A binder to this site on a cytochrome c from Verrucomicrobiota had to solve two chemical problems at once: holding a largely apolar loop, and covering neighboring helices on which small and aromatic side chains lay among charged ones. Burying apolar surface is generally favorable, whereas stripping water from a charge is costly unless a partner replaces it.

The target sequence was: MKMQLTILSAALLLASPAAFGDAAAIYAKSCASCHGKDGTGNTKMGKKSGARDYTTAEGQKWSDAEGVKAILEGVKDGDKQKMKGYTGKITEAEAKELVAYIRTFKK

The starting binder was a 116-residue nanobody: QVQLQESGGGLVQAGGSLRLSCAASGNTSSIVASGWYRQAPGKEREFVAGIILTTTFYADSVKGRFTISRDNAKNTVYLQMNSLKPEDTAVYYCAALKKFEVPPYWGQGTQVTVSS

Predicted starting complex, target first:
């Protein structure tokens, strides 16, 4: 008897289109509570979690690939999650734009 | 406070080329990102191309055909559109983003029509 495995792959072939205006909106909505609207990390939550100060050279010492990974997968210190990941909420394309936007914060 | 003025739109045959320009004026010193969107009749506005610092981004439908560039001395962003197709027909909008500001500034749009 033939098993009718109906292929229900949600073949959403569309990756979310990247948009630089979306990067600023995503940052304001998802990142600013810890990293600050100005990127300094000078917030109550940012100080508690050790958020980077993106306005400094030291705060920018990470590769684009590391930044994308951190946004999508989050950052852990052992079993503790220092920053939550956004897989499923932020696409890889959006994460790349967000990284480029964050680079503009360096003074 | 920032004004964006598009130019370079028009009618072109399929396979042809156009170059769009977007001149920014006013308080432009904190613009960190610029880009192009388009809207065809009955469709939502969609991203076409963007530039943040030196990094460029393209919608999949235009990769390899369109090139975004920026001339900082002129405060002008360009969209070179090659190998145009009828489905590229739309009003093209320029957008510019000031650092730490949401939403971006928008131009009024320029019509691009690609005939078959």
């Amino acid at each position: 008897m033939k098993m009718q495995l109906t292929i229900l792959s949600a073949a959403l072939l569309l990756a979310s289109p990247a948009a630089f205006g979306d990067a600023a909106a995503i940052y304001a909505k998802s990142c600013a509570s810890c990293h600050g609207k100005d990127g300094t990390g000078n917030t109550k939550m940012g100080k508690k979690s050790g958020a980077r100060d993106y306005t400094t050279a030291e705060g920018q010492k990470w590769s684009d690939a590391e930044g994308v990974k951190a946004i999508l997968e989050g950052v852990k210190d052992g079993d503790k999650q220092k920053m939550k990941g956004y897989t499923g909420k932020i696409t890889e394309a959006e994460a790349k734009e967000l990284v480029a936007y964050i680079r503009t914060f360096k003074k | 406070q920032v004004q964006l003025q598009e130019s370079g739109g028009g009618l072109v045959q399929a396979g042809g080329s156009l170059r769009l320009s977007c001149a920014a004026s006013g308080n432009t010193s904190s613009i960190v990102a610029s880009g192009w969107y388009r809207q065809a009749p009955g469709k939502e506005r969609e991203f076409v191309a963007g530039i943040i610092l030196t990094t460029t981004f393209y919608a999949d439908s235009v990769k390899g055909r369109f090139t975004i560039s920026r001339d900082n001395a002129k405060n002008t962003v360009y969209l070179q559109m090659n190998s145009l197709k009828p489905e590229d027909t739309a009003v093209y909008y320029c957008a510019a983003l000031k650092k730490f500001e949401v939403p971006p500034y928008w131009g009024q749009g320029t019509q691009v029509t690609v005939s078959s």

All structures and outcomes described here came from computational prediction, and none was measured experimentally. Residues are numbered sequentially along each chain, not by an antibody scheme. Each round mutated the parent, meaning the best nanobody up to that point.

## Round 1: Positions 52 and 95

Mutating Ile52 to Leu and Ala95 to Ser decreased predicted affinity sharply. In the parent, both residues touched target Phe20, and Ile52 in CDR2 also met target Ala100. The variant could not be placed reliably. Altered branching or a new hydroxyl beside the ring may have been responsible.

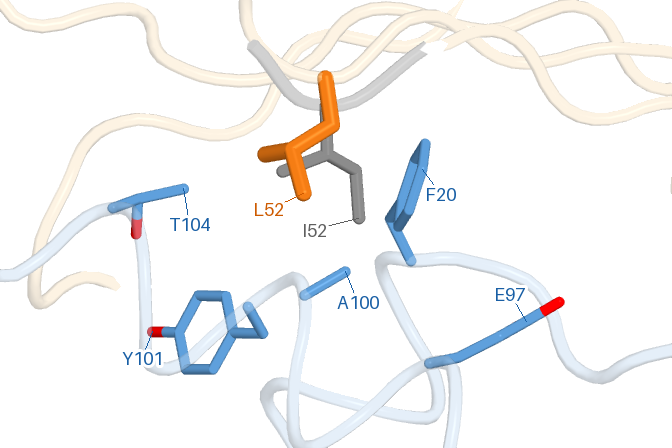
Ile52 to Leu near target Phe20 and Ala100, with the old side chain gray, the new one orange and target residues blue. Each close-up shows one of several predicted models, with close polar atoms joined by dashes; only those that persist from model to model count as bonds in the text.

## Round 2: Position 100

Phe100 to Leu was computed to be unfavorable. This CDR3 ring had rested against target Lys37, Asp38 and Phe105, while its backbone hydrogen-bonded to target Tyr101. The variant's binding geometry was too uncertain to show which contacts survived.

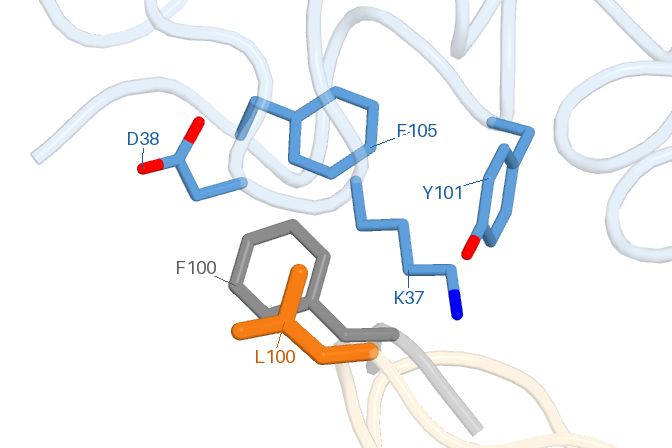
Phe100 to Leu beside target Lys37, Asp38, Tyr101 and Phe105.

## Round 3: Positions 99 and 100

Lys99 to Arg with Phe100 to Gly left computed binding about level, and the parent was retained. Arg99 kept the hydrogen bond to the backbone of target Thr104 and the contact with target Phe105. Gly100 gave up all the ring's packing but preserved the backbone bond to target Tyr101. The ring therefore appeared dispensable, at least alongside Arg99.

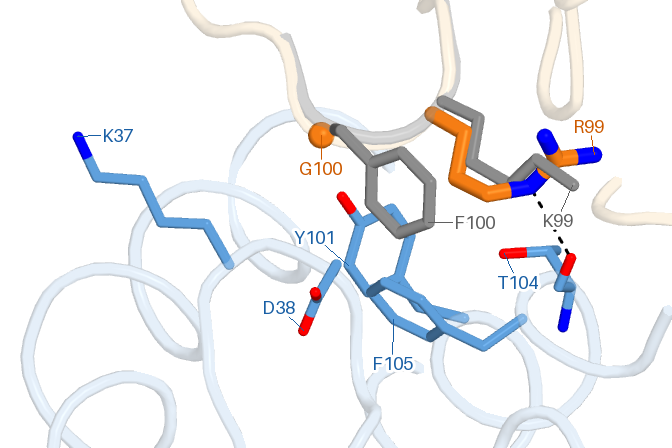
Lys99 to Arg and Phe100 to Gly near target Tyr101, Thr104 and Phe105.

## Round 4: Position 35

Predicted affinity hardly moved when Gly35 was mutated to Arg, and the mutation was set aside. Where glycine had grazed target Phe20, arginine formed salt bridges with target Asp22 and Glu97. However, the nanobody shifted, and its Ala33 and Ile52 lost contact with target Phe20, suggesting that the ion pairs came at the expense of apolar packing.

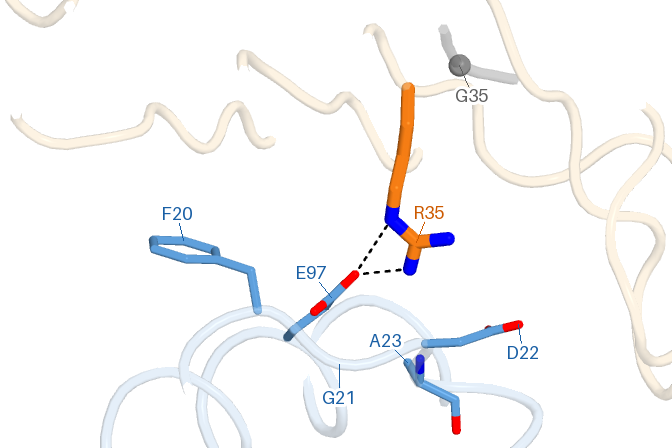
Gly35 to Arg among target Phe20, Asp22 and Glu97.

## Round 5: Positions 32 and 100

With Val32 to Ile and Phe100 to Asn, computed binding went down. Val32 in CDR1 had lain against target Thr104. The pair enlarged that side chain and replaced the ring beside target Phe105 with a polar amide, but no dependable structure emerged, and neither mutation could be blamed alone.

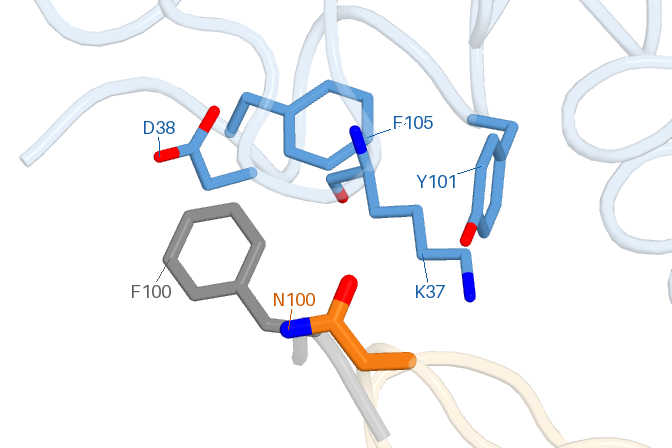
Phe100 to Asn beside target Lys37, Asp38 and Phe105.

## Round 6: Position 53

Leu53 to Gln was computed to be neutral and was not kept. Leucine had contacted target Arg103 and Thr104, whereas glutamine reached only Thr104. This CDR2 position seemed to tolerate a polar side chain, plausibly because its partners were themselves polar.

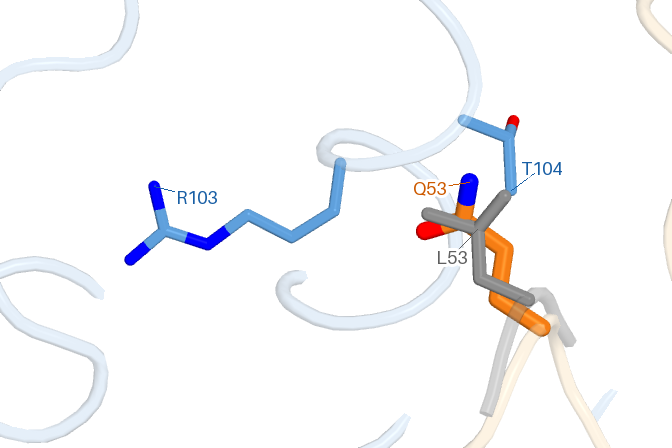
Leu53 to Gln next to target Arg103 and Thr104.

## Round 7: Positions 32 and 100

Combining Val32 to Gln with Phe100 to Met caused a large decrease in predicted affinity. Flexible side chains replaced the more rigid ones that had met target Thr104 and Phe105, respectively. The modelled complex was unreliable, leaving the cause unresolved.

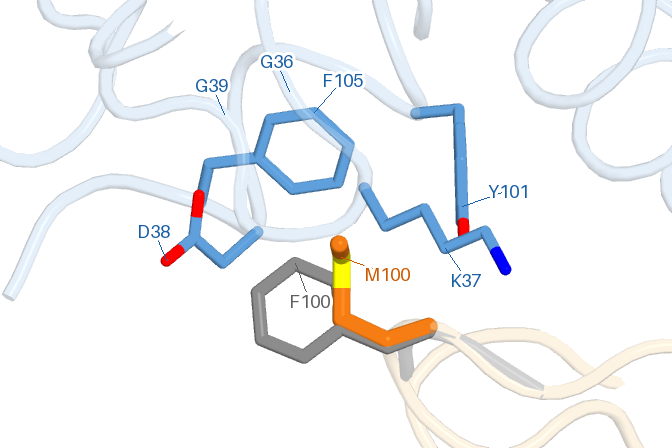
Phe100 to Met, overlaid on the parent's pose, near target Lys37, Asp38 and Phe105.

## Round 8: Position 95

Ala95 to Leu increased predicted affinity, and the variant became the parent. Leu95 in CDR3 still touched target Phe20, but the surrounding contacts reorganized. Nanobody Phe47 and Phe57 now met that residue, and nanobody Tyr37 hydrogen-bonded to its backbone. In exchange, nanobody Leu97 left target Phe20, and Tyr37 and Phe47 left target Ala19. The larger aliphatic side chain probably seated the target's ring more snugly among the nanobody's aromatics.

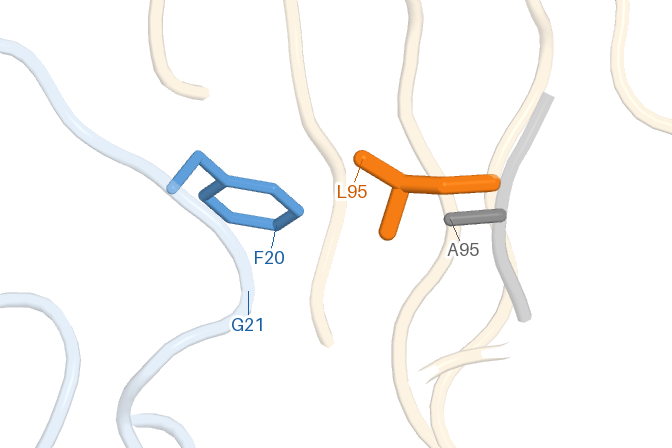
Ala95 to Leu beside target Phe20 and Gly21.

## Round 9: Positions 100 and 104

Computed binding went up with Phe100 to Tyr and Pro104 to Leu, and both were carried forward. Tyr100 reproduced the contacts of phenylalanine, while Leu104 settled against target Gly21, which proline had only brushed. Nanobody Phe47 regained target Ala19, although nanobody Val102 lost target Ala24. Better coverage of the loop was a plausible explanation, but neither mutation was tested alone.

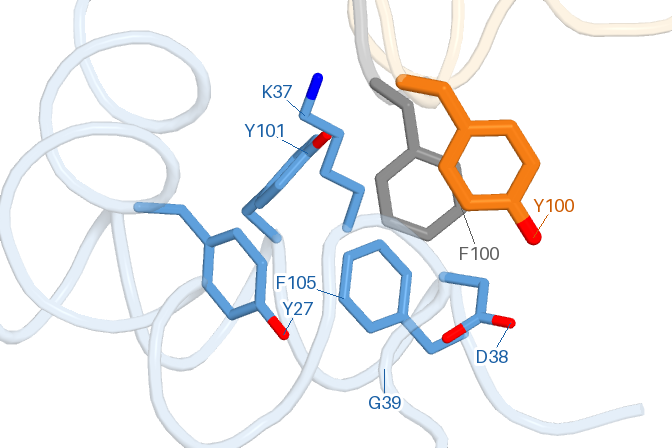
Phe100 to Tyr near target Lys37, Asp38, Tyr101 and Phe105.

## Round 10: Positions 95 and 104

Leu95 to Ala together with Leu104 to Tyr was computed to be strongly unfavorable. Tyr104 touched target Gly21 and hydrogen-bonded to its backbone, but Ala95 made no consistent target contact. Nanobody Tyr100 also lost target Lys37 and its backbone bond to target Tyr101. Losing the contact between Leu95 and target Phe20 probably contributed, in line with round 8, though the bulk of Tyr104 may also have mattered.

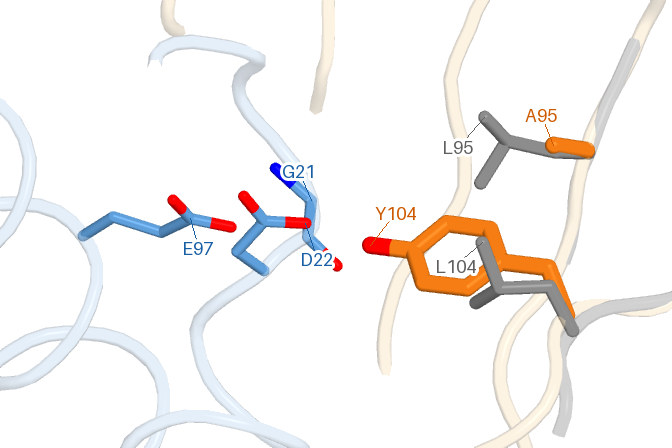
Leu95 to Ala and Leu104 to Tyr near target Gly21, Asp22 and Glu97, with the parent overlaid on the variant's pose.

## Round 11: Position 50

Gly50 to Pro sent computed binding steeply down. The glycine had made only glancing contact with target Phe20, and the variant had no trustworthy placement. Proline restricts the backbone and removes an amide hydrogen, so it may have distorted the start of CDR2.

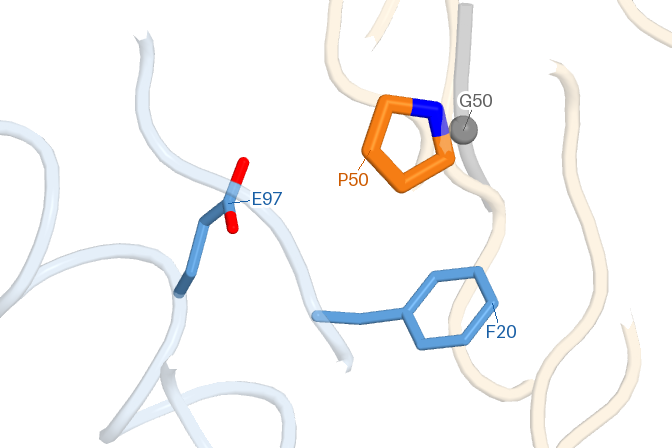
Gly50 to Pro near target Phe20 and Glu97.

## Round 12: Position 51

Shortening Ile51 to Val left predicted affinity essentially unchanged, and the parent stood. Both side chains scarcely reached target Phe20, so the missing carbon presumably contributed little to the interface.

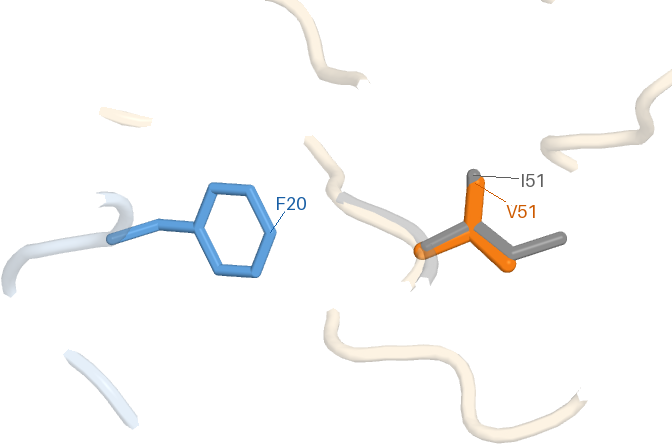
Ile51 to Val with target Phe20.

## Round 13: Position 52

Predicted affinity decreased when Ile52 was mutated to Leu on its own. Leucine kept target Phe20 and Ala100 and added target Tyr101, but nanobody Phe57 lost its contact with Ala100. Because the two isomers are similarly hydrophobic, the difference probably lay in shape, with isoleucine's branching better accommodating its neighbor.

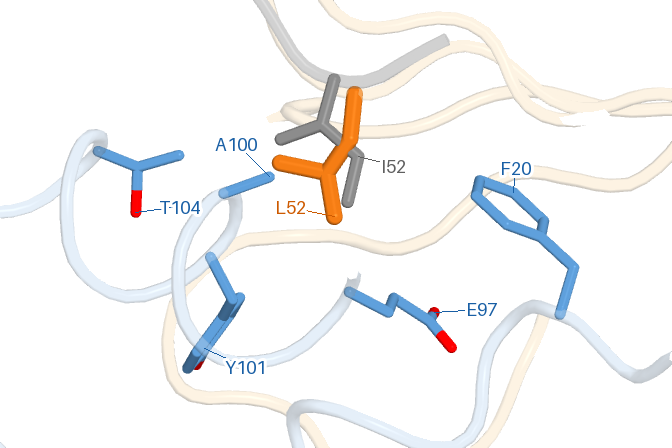
Ile52 to Leu among target Phe20, Ala100 and Tyr101.

## Round 14: Position 98

Lys98 to Leu was computed to be favorable and gave a new parent. Neither residue consistently touched the target. Elsewhere, nanobody Ile52 gained target Tyr101 and nanobody Val102 regained target Ala24. Meanwhile, nanobody Lys99 lost its hydrogen bond to target Thr104 and its contact with target Phe105, and nanobody Tyr100 lost target Lys37. An indirect adjustment of CDR3 was possible, but these mixed changes did not clearly explain the gain.

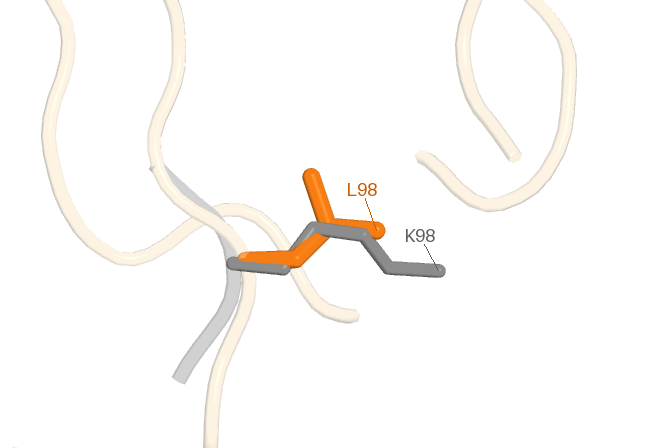
Lys98 to Leu, with no target residue close enough to draw.

## Round 15: Position 97

Leu97 to Val made no appreciable difference to computed binding and was not adopted. Leucine had leaned on target Ala24 and Tyr101, whereas the shorter valine only skimmed target Gly21 and Ala24. That packing apparently contributed little in this parent.

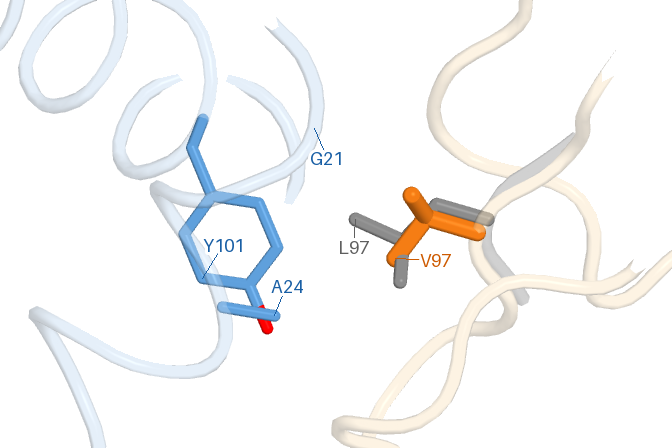
Leu97 to Val near target Gly21, Ala24 and Tyr101.

## Round 16: Position 57

Mutating Phe57 to Asn greatly decreased predicted affinity. This CDR2 ring had bridged the target's loop, at Phe20, and its helix, at Lys96, Glu97 and Ala100. A small polar amide probably could not span both surfaces, although the variant's structure was too uncertain to confirm this.

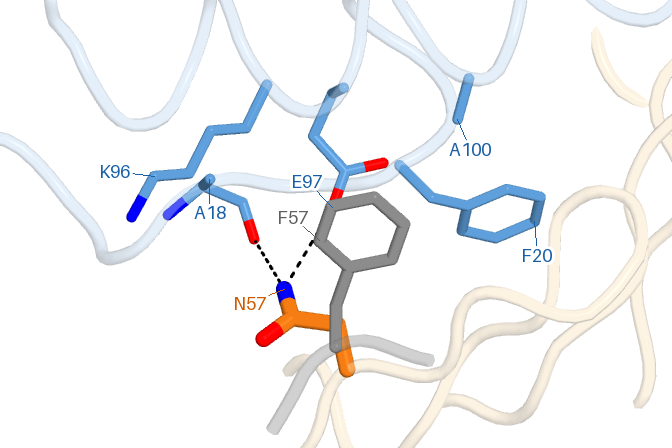
Phe57 to Asn among target Phe20, Lys96, Glu97 and Ala100.

## Round 17: Position 34

Computed binding held steady with Ser34 to Asp, and the parent was kept. Both residues lay at the limit of contact with target Phe20, suggesting that the added charge stayed outside the packed interface.

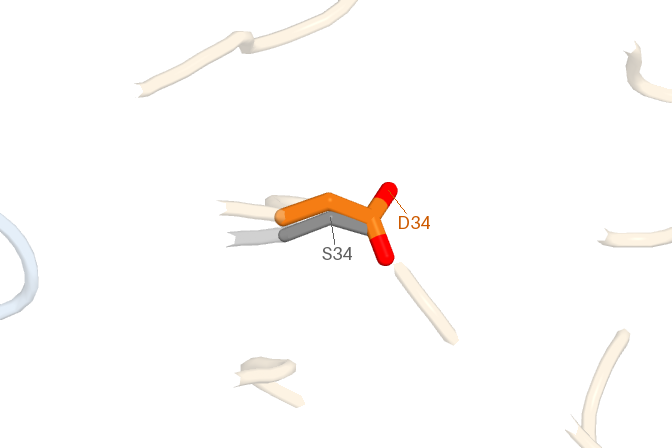
Ser34 to Asp, with no target residue near enough to be shown.

## What the predictions favored

The best design arose in round 14 and carried Ala95 to Leu, Lys98 to Leu, Phe100 to Tyr and Pro104 to Leu. Its predicted affinity was far above that of the starting nanobody, and its interface was modelled with confidence.

Its sequence was: QVQLQESGGGLVQAGGSLRLSCAASGNTSSIVASGWYRQAPGKEREFVAGIILTTTFYADSVKGRFTISRDNAKNTVYLQMNSLKPEDTAVYYCLALLKYEVPLYWGQGTQVTVSS

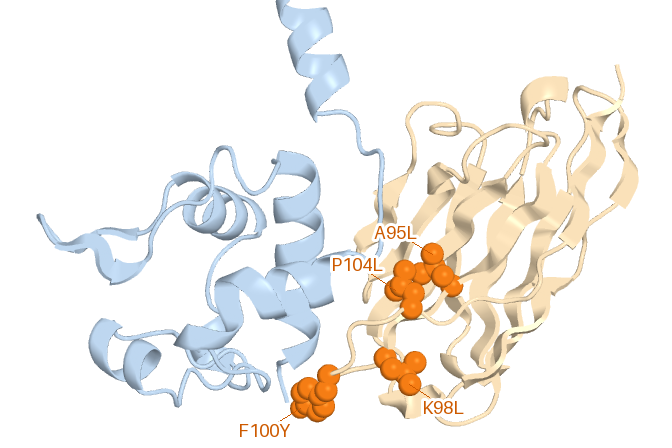
The final complex, with the target pale blue, the nanobody pale orange and side chains that differ from the start as orange spheres.

Above all, the predictions favored an apolar enclosure for target Phe20. On the nanobody, this meant leucine rather than alanine at position 95, isoleucine rather than leucine at 52, and an aromatic ring at 57 linking loop to helix. Ala33, Tyr37 and Phe47 completed the enclosure but were never varied. In CDR3, Tyr100 against target Asp38 and Phe105 and Leu104 against target Gly21 were favored as a pair, and Leu98 was favored without steady target contact.

Nanobody positions 34, 51, 53 and 97 tolerated the mutations tried, and salt bridges from position 35 brought no net predicted gain. The predictions argued against proline at 50, asparagine at 57, and alanine at 95 combined with tyrosine at 104. At position 100 they disfavored leucine, as well as asparagine or methionine paired with mutations of Val32, although glycine was tolerated alongside Arg99.